Tuning a nanobody against a spikemoss repeat protein

The target is a pentacotripeptide-repeat region of a PRORP domain-containing protein from the spikemoss Selaginella moellendorffii, and may represent just one domain of that protein. The binding site is mostly helical, with hydrophobic, polar and charged side chains and a few loop residues.

Target sequence: MPVPSLISWTTMLSAYATGGRAREALQLFSSMILHGLECKEVSFVTVLNACSHMGWVETGREYFLSMVSDHGIHPVPDHYTCLVDAFGRAGQLNRARDLLLSVPFMPDCAAWGALLGASIVYDDVQVGELAAEQLVELEPDQATTYVKLANVYAAGARLT

Starting nanobody: QVQLVESGGGLVQAGGSLRLSCAASRRTGQFFSMAWFRQAPGKEREFVAKIIVALEIPTYGDSVKGRFTISRDNAEYLVYLQMDSLKPEDTAVYYCAASTKQSFGYSESDFQYWGQGTQVTVSS

Predicted complex (target, then binder):
């Protein structure tokens, strides 16, 4: 068989992306395009997730634009969430916040939880408060939200 | 409610540069996208540039690509249009626009909020 199936390409792409081999994942993705394989929203989730794990914000933004402009794929929540995670891992919390506030869907607890977690890592009280407020509104019984918010305040206080 | 106020317009010689500013009454990150349009006398309003604000992804009309740059201010209330290598054909009233909806289109109907406009005149 001279060309592997779409399933085989997608499986290899996912294996490279989750295995920390983001460059190889991107190279394989380019090969999928060159072989005329139809790129689907799932393929872009995998590519964007690879960019997120590496903190490659610029590359991720370029793939997001290409998905819309070159491939005609309408973004779904998973595509935006990958970029939110990329911003969070790169410490660009104001950009992650703005993306979540501007998306055309209701972000879930996982999305706001990721932002809250990033705000603890980077000691960003303002972003952490926003994320916790959204989480409380979505799941008011979740005690871990209040614990994480307290950790944000505690980290901020240590800087005195 | 939402207000957009353009500034920075004026008279400039061909080949010169000018930077327009759009001041928003709320943080620009609360909009999905912001854009610049222009209208020359006797012509229809024309798309110039758009930015998906949180992602900072710019898009340009064919007539300005390579000469104009749209960007957002770090202070979070301004969007800029840097206009270089200006031509007399760039003479127009420039309008700032914004959208709170996911829009990848380039028409006037994709934007819900509009400024009053600022005049840019490029002399030969």
């Amino acid at each position: 068989m001279p060309v592997p199936s779409l399933i085989s390409w997608t499986t290899m792409l996912s294996a490279y992306a989750t295995g920390g081999r983001a460059r190889e994942a991107l190279q394989l993705f380019s090969s999928m395009i060159l072989h005329g394989l139809e790129c689907k929203e799932v393929s872009f989730v995998t590519v964007l997730n690879a960019c997120s794990h590496m903190g490659w914000v610029e590359t991720g933004r370029e793939y997001f634009l290409s998905m819309v402009s070159d491939h005609g794929i309408h973004p779904v929540p998973d595509h935006y969430t990958c970029l939110v995670d990329a911003f969070g891992r790169a410490g660009q919390l104001n950009r992650a916040r703005d993306l979540l506030l501007s998306v055309p869907f209701m972000p879930d607890c996982a999305a706001w939880g990721a932002l809250l977690g990033a705000s603890i890592v980077y000691d960003d009280v303002q972003v952490g408060e926003l994320a916790a407020e959204q989480l409380v509104e979505l799941e008011p019984d979740q005690a871990t939200t209040y614990v994480k918010l307290a950790n944000v305040y505690a980290a901020g206080a240590r800087l005195t | 409610q939402v207000q957009l106020v353009e500034s920075g317009g004026g008279l400039v010689q061909a080949g010169g540069s000018l930077r327009l500013s759009c001041a928003a009454s709320r943080r620009t990150g609360q909009f999905f996208s912001m854009a610049w349009f222009r209208q020359a006398p006797g012509k229809e309003r024309e798309f110039v540039a758009k930015i998906i604000v949180a992602l900072e992804i710019p898009t340009y009309g064919d007539s300005v690509k390579g000469r104009f740059t749209i960007s957002r201010d770090n202070a979070e209330y301004l969007v800029y249009l840097q206009m270089d290598s200006l031509k007399p054909e760039d003479t127009a009233v420039y309008y700032c626009a914004a959208s709170t909806k996911q829009s990848f289109g380039y028409s006037e109907s994709d934007f819900q909020y509009w400024g009053q406009g600022t005049q840019v005149t490029v002399s030969s």

Residues are numbered sequentially along each chain, without an antibody numbering scheme. All structures and outcomes here are computed predictions, and none has been checked by experiment.

The nanobody meets the target through its three binding loops, CDR1, CDR2 and CDR3, and some framework residues. Each candidate makes substitutions in the best nanobody so far, called the reference.

What happens on changing Phe32 to Val? This CDR1 ring rests against the target's Tyr80. The candidate scores far below the reference and cannot be placed reliably on the target. Valine is probably too short to replace the ring's packing.

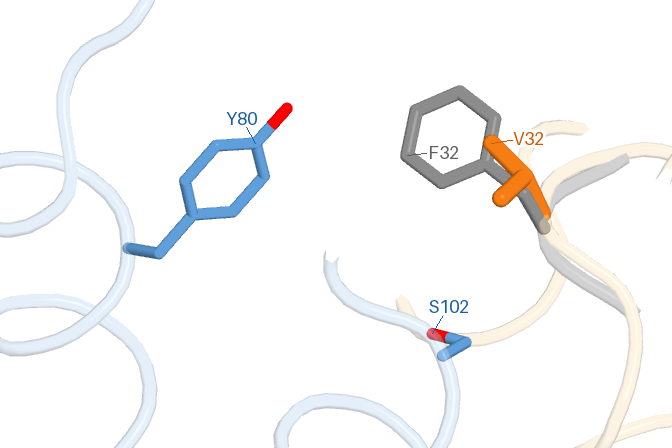
Phe32 to Val, overlaid on the reference pose, with the old side chain gray, the new one orange, and target Tyr80 and Ser102 blue. The close-ups each come from a single predicted structure, whose polar contacts are dashed; the discussion ignores those that don't recur across predictions.

What about Gly29 to Ala together with Ala54 to Pro? Gly29 only grazes the target's Asp98 and Ser102, while Ala54, in CDR2, sits against Asp98 and Leu99. Predicted affinity is much lower, and the binding geometry becomes uncertain. Both substitutions restrict the backbone, so either might distort its loop.

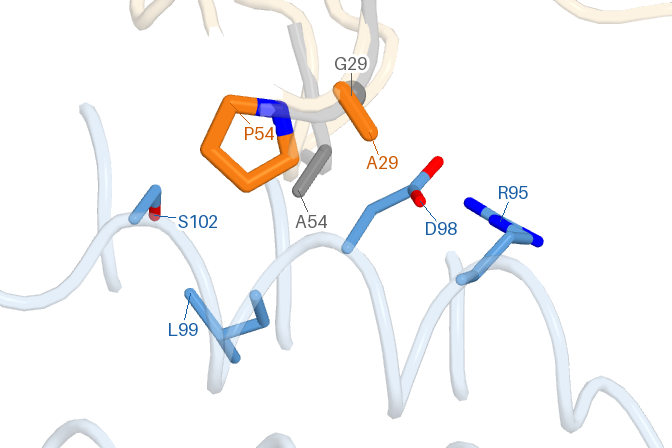
Gly29 to Ala and Ala54 to Pro, with target Arg95, Asp98, Leu99 and Ser102.

How does Phe32 to Glu fare, with an acid replacing the ring beside the target's Tyr80? It is predicted to destabilize the complex severely, leaving no dependable placement. Like valine, glutamate lacks an aromatic face, and burying its charge may add a further cost.

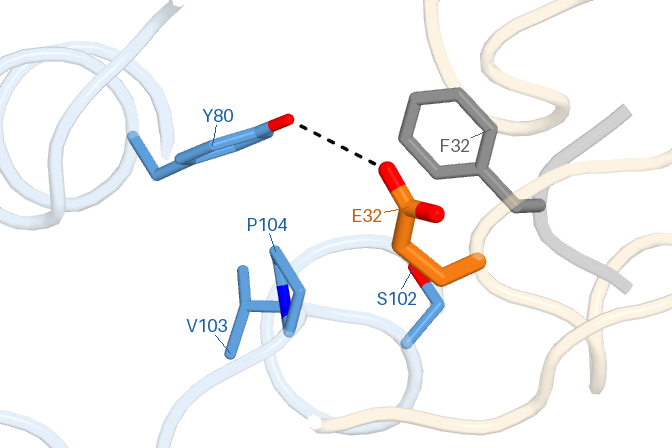
Phe32 to Glu, with target Tyr80, Ser102, Val103 and Pro104.

What does Gln102 to Met do in CDR3? The glutamine hydrogen-bonds to the target's His74 and Tyr80 and lies against Tyr80 and Pro104. This candidate scores far below the reference, and its contacts cannot be trusted. Methionine is similar in size but a poor hydrogen-bond partner, which suggests that the polar tip matters.

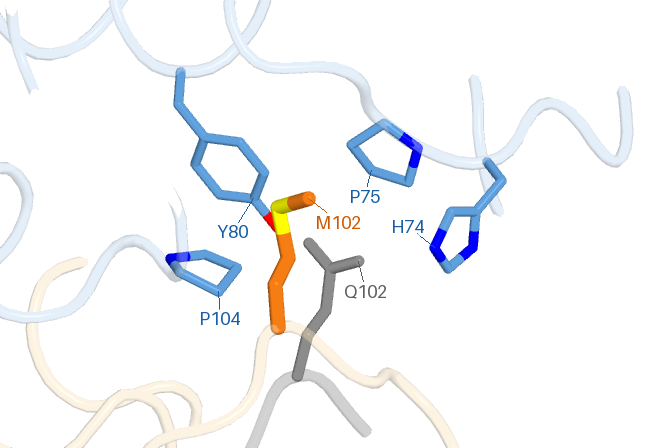
Gln102 to Met, with target His74, Pro75, Tyr80 and Pro104.

And Phe104 to Leu? This CDR3 ring touches the target's Val68 and Pro75. Predicted affinity is far lower, with no convincing bound arrangement. Leucine is still hydrophobic, so the ring's size or flatness is probably what counts.

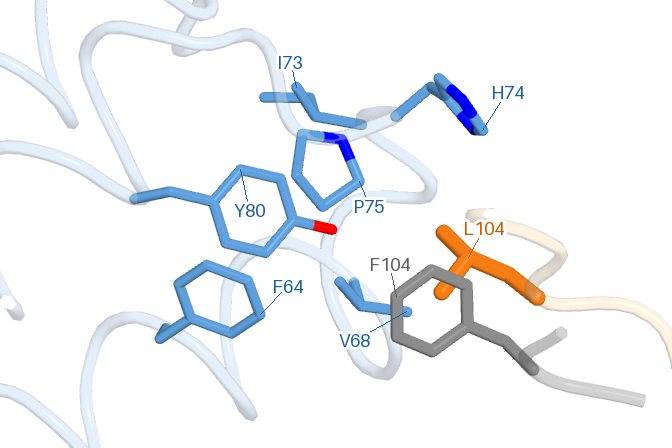
Phe104 to Leu, with target residues including Phe64, Val68 and Pro75.

What comes of Gly29 to Ser, at the CDR1 position that skims the target's Asp98 and Ser102? It scores far below the reference, and no clear binding mode emerges. Such faint contacts do not explain the loss; the loop may need a backbone shape that glycine adopts most easily.

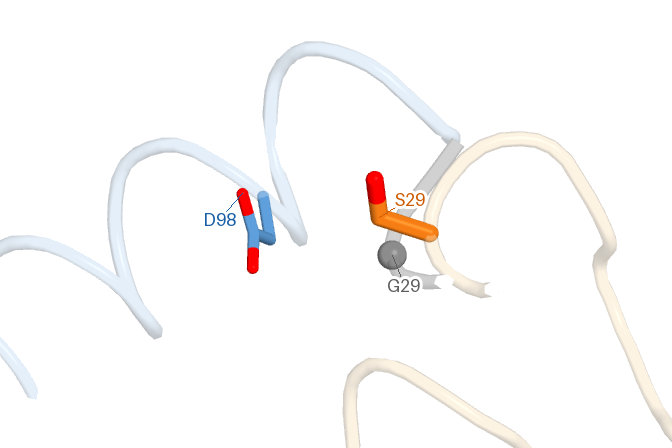
Gly29 to Ser, with target Asp98.

How do Phe32 to Thr and Phe104 to Asp behave together? The first ring meets the target's Tyr80, the second its Val68 and Pro75. The pair is predicted to destabilize the complex greatly, leaving the nanobody's position unresolved. Small polar residues probably forfeit the rings' packing, though their separate effects are unknown.

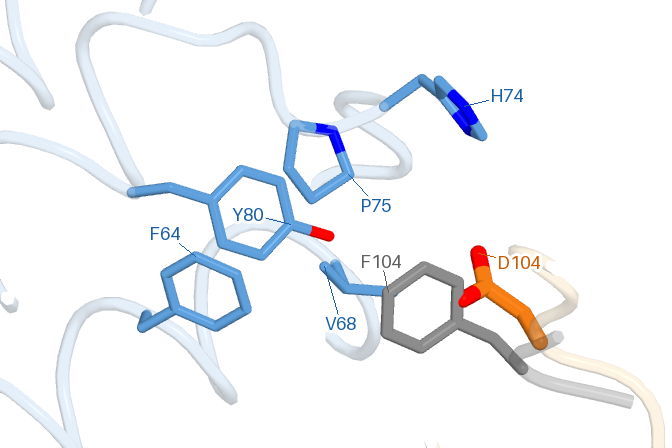
Phe104 to Asp, overlaid on the reference pose, with target residues including Val68 and Pro75.

What is the effect of Leu55 to Trp? This CDR2 leucine nestles among the target's Phe64, Leu83, Phe87 and Leu99, and forms a backbone hydrogen bond with Arg61. Predicted affinity is much lower, and the modelled complex is unreliable. Tryptophan is likely too bulky for this hydrophobic pocket.

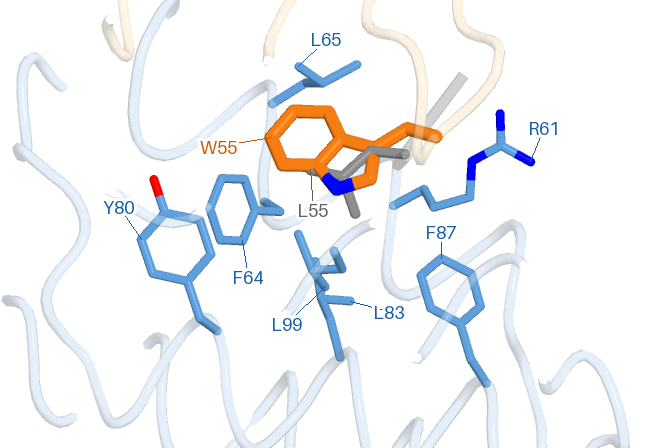
Leu55 to Trp, with target residues including Arg61, Phe64, Leu83, Phe87 and Leu99.

What about Phe104 to Trp, which enlarges the ring on the target's Val68 and Pro75? It scores below the reference. Tryptophan keeps both contacts and reaches the target's Phe64, but the nanobody's Gln102 loses its hydrogen bond to His74. The larger ring may nudge CDR3 out of position.

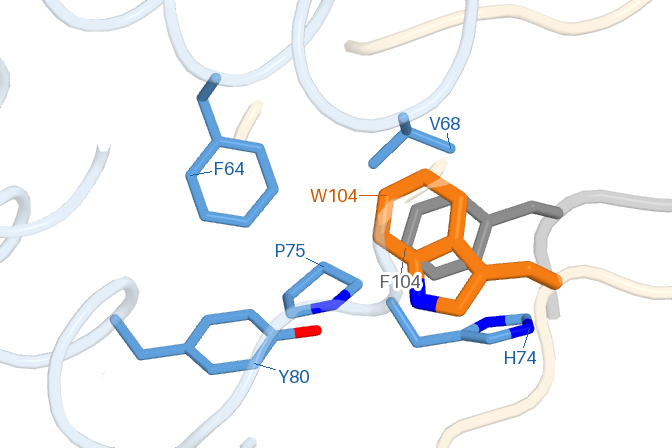
Phe104 to Trp, with target Phe64, Val68, His74, Pro75 and Tyr80.

How does Ile57 to Trp fare? This CDR2 isoleucine leans on the target's Arg61 and Leu65. The candidate scores above the reference and replaces it. Trp57 lies across the target's Leu65, Val68 and Ser69, and covering more of that helix may explain the gain. Its neighbors adjust: Leu55 trades the target's Phe87 for Leu65, and Glu56 loses a backbone hydrogen bond to Arg61.

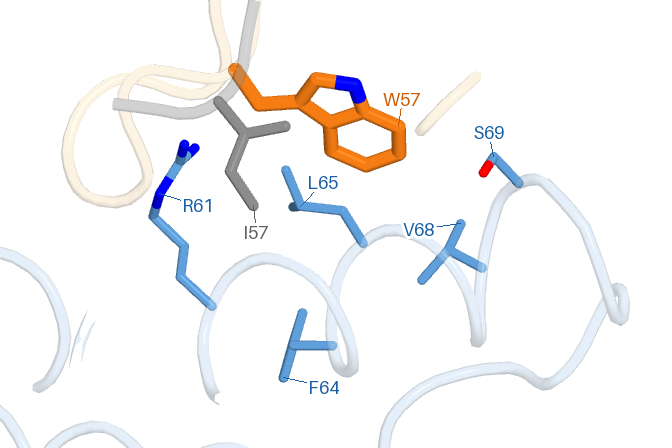
Ile57 to Trp, with target Arg61, Phe64, Leu65, Val68 and Ser69.

What follows from Phe32 to Trp with Tyr106 to Ile? Phe32 contacts the target's Tyr80, while Tyr106, in CDR3, has no lasting target partner. Predicted affinity is about the same, so neither substitution is kept. Trp32 still meets Tyr80 and Ile106 stays unengaged, while the nanobody's Gln102 loses its hydrogen bond and packing with the target's His74. The substitutions could each be neutral or could offset one another.

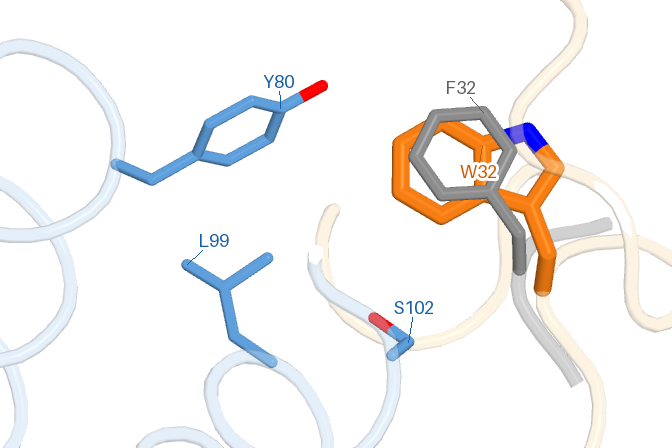
Phe32 to Trp, with target Tyr80, Leu99 and Ser102.

What do Lys101 to Arg and Gln102 to Glu do together? In CDR3, Lys101 makes no consistent target contact, whereas Gln102 hydrogen-bonds to the target's His74 and Tyr80 and touches Pro104. The pair is predicted to stabilize the complex, and both enter the reference. Glu102 keeps the same partners and Arg101 gains none, so the contacts do not explain the improvement. A carboxylate may accept stronger hydrogen bonds, but neither substitution can be credited alone.

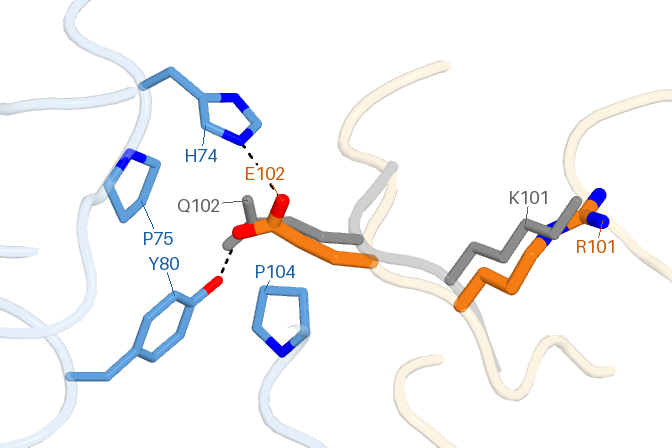
Lys101 to Arg and Gln102 to Glu, with target His74, Pro75, Tyr80 and Pro104.

And Leu55 to Phe? The leucine now touches the target's Phe64, Leu65 and Leu99 and retains its backbone bond with Arg61. Predicted affinity is lower. Phe55 gains packing against the target's Arg61 and Leu83 but leaves Leu65, and both it and Ala54 form backbone hydrogen bonds to the target's Arg95. Meanwhile, framework residues Arg72 and Glu76 lose their salt bridges to the target's Asp98 and Arg97, and the nanobody's Arg27 stops resting on Arg97. As with tryptophan, extra bulk probably disturbs how the nanobody sits.

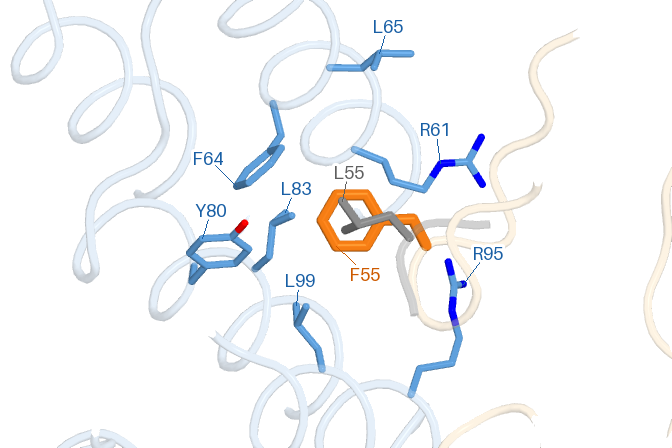
Leu55 to Phe, with target residues including Arg61, Phe64, Leu83, Arg95 and Leu99.

What happens with Trp57 to Ile plus Pro58 to Thr? Trp57 covers the target's Leu65, Val68 and Ser69, while the adjacent proline has no regular target contact. The candidate scores about level with the reference, which stays in place. Ile57 returns to the target's Arg61 and Leu65, Leu55 regains Phe87, and Ala54 and Leu55 add backbone hydrogen bonds to Arg95. These contacts, or Thr58 itself, may make up for the missing ring.

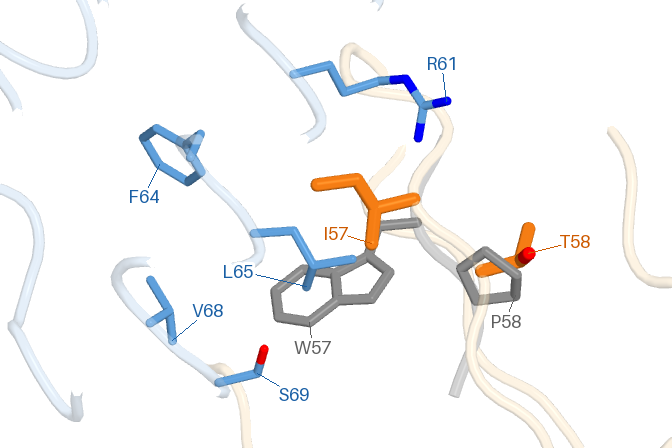
Trp57 to Ile and Pro58 to Thr, with target Arg61, Phe64, Leu65, Val68 and Ser69.

How about Ala54 to Tyr with Leu55 to Glu? Ala54 adjoins the target's Asp98 and Leu99, and Leu55 sits against Phe64, Leu65 and Leu99. The candidate scores far below the reference and yields no credible docked structure. Tyrosine may crowd the helix, glutamate may bury a charge in the pocket, or both.

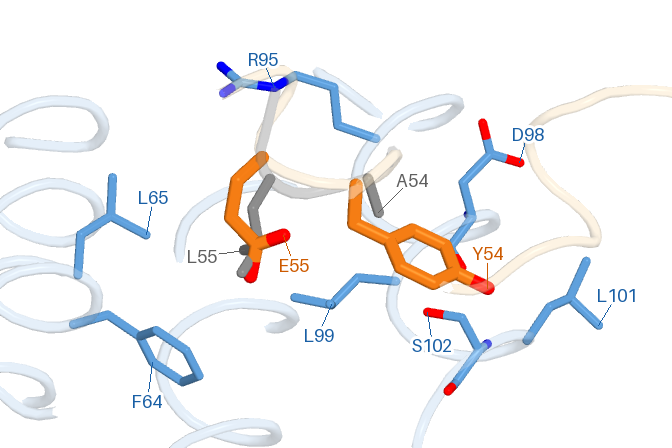
Ala54 to Tyr and Leu55 to Glu, overlaid on the reference pose, with target residues including Phe64, Asp98 and Leu99.

What does Phe32 to Trp do by itself? In the current reference, Phe32 lies against the target's Ser102. Predicted affinity is higher, and the substitution is kept. Trp32 contacts the target's Tyr80, although the framework salt bridges to Asp98 and Arg97 disappear, as does the nanobody's Arg27 packing on Arg97. Renewed aromatic contact may outweigh those losses. The earlier neutral result included Ile106 and lacked Arg101 and Glu102, so the benefit seems to depend on context.

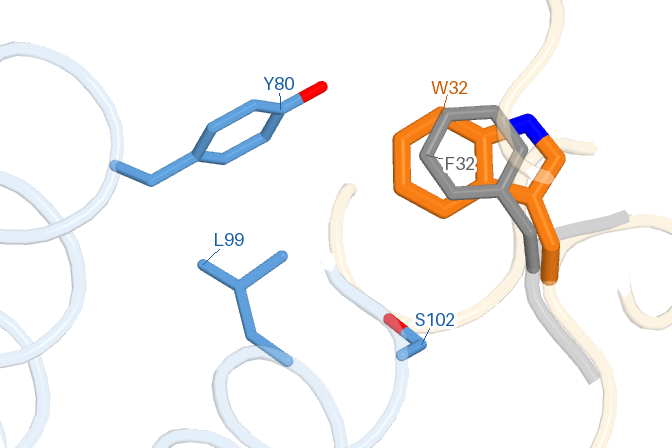
Phe32 to Trp, shown with target Tyr80, Leu99 and Ser102.

This candidate is the best overall, carrying Phe32 to Trp, Ile57 to Trp, Lys101 to Arg and Gln102 to Glu. It scores far above the starting nanobody, with moderate confidence in its predicted interface.

Final nanobody: QVQLVESGGGLVQAGGSLRLSCAASRRTGQFWSMAWFRQAPGKEREFVAKIIVALEWPTYGDSVKGRFTISRDNAEYLVYLQMDSLKPEDTAVYYCAASTRESFGYSESDFQYWGQGTQVTVSS

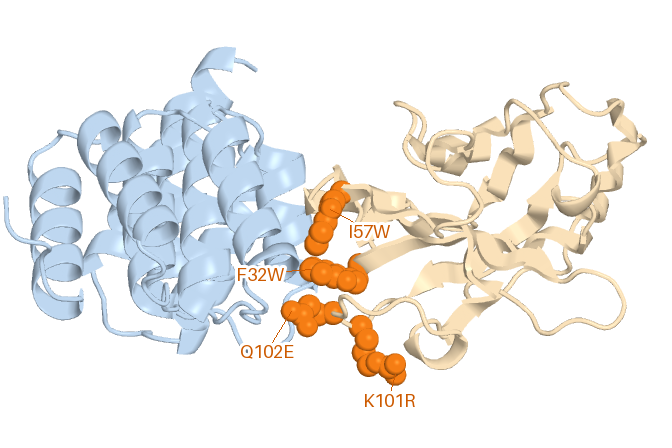
The whole final complex, with the target pale blue, the nanobody pale orange, and side chains that differ from the start as orange spheres.

Against this target, the predictions favor hydrophobic packing with carefully matched sizes. Nanobody position 32 calls for an aromatic ring facing the target's Tyr80, with tryptophan preferred in the final setting. Position 104 does best with phenylalanine against the target's Val68 and Pro75, and position 55 with leucine among Phe64, Leu65 and Leu99. Tryptophan at 57 suits the neighboring helix surface, although isoleucine paired with Thr58 does about as well.

The favored polar contacts come from position 102, which hydrogen-bonds to the target's His74 and Tyr80 and does best as glutamate alongside Arg101. The nanobody's Glu56, never varied, forms a salt bridge with the target's Arg95 in both the starting and final designs. The predictions also favor keeping Gly29 and, less certainly, Ala54, which changes only in paired substitutions. They argue against nonaromatic residues at 32 or 104, a larger ring at 104, extra bulk or probably charge at 55, and a nonpolar side chain at 102.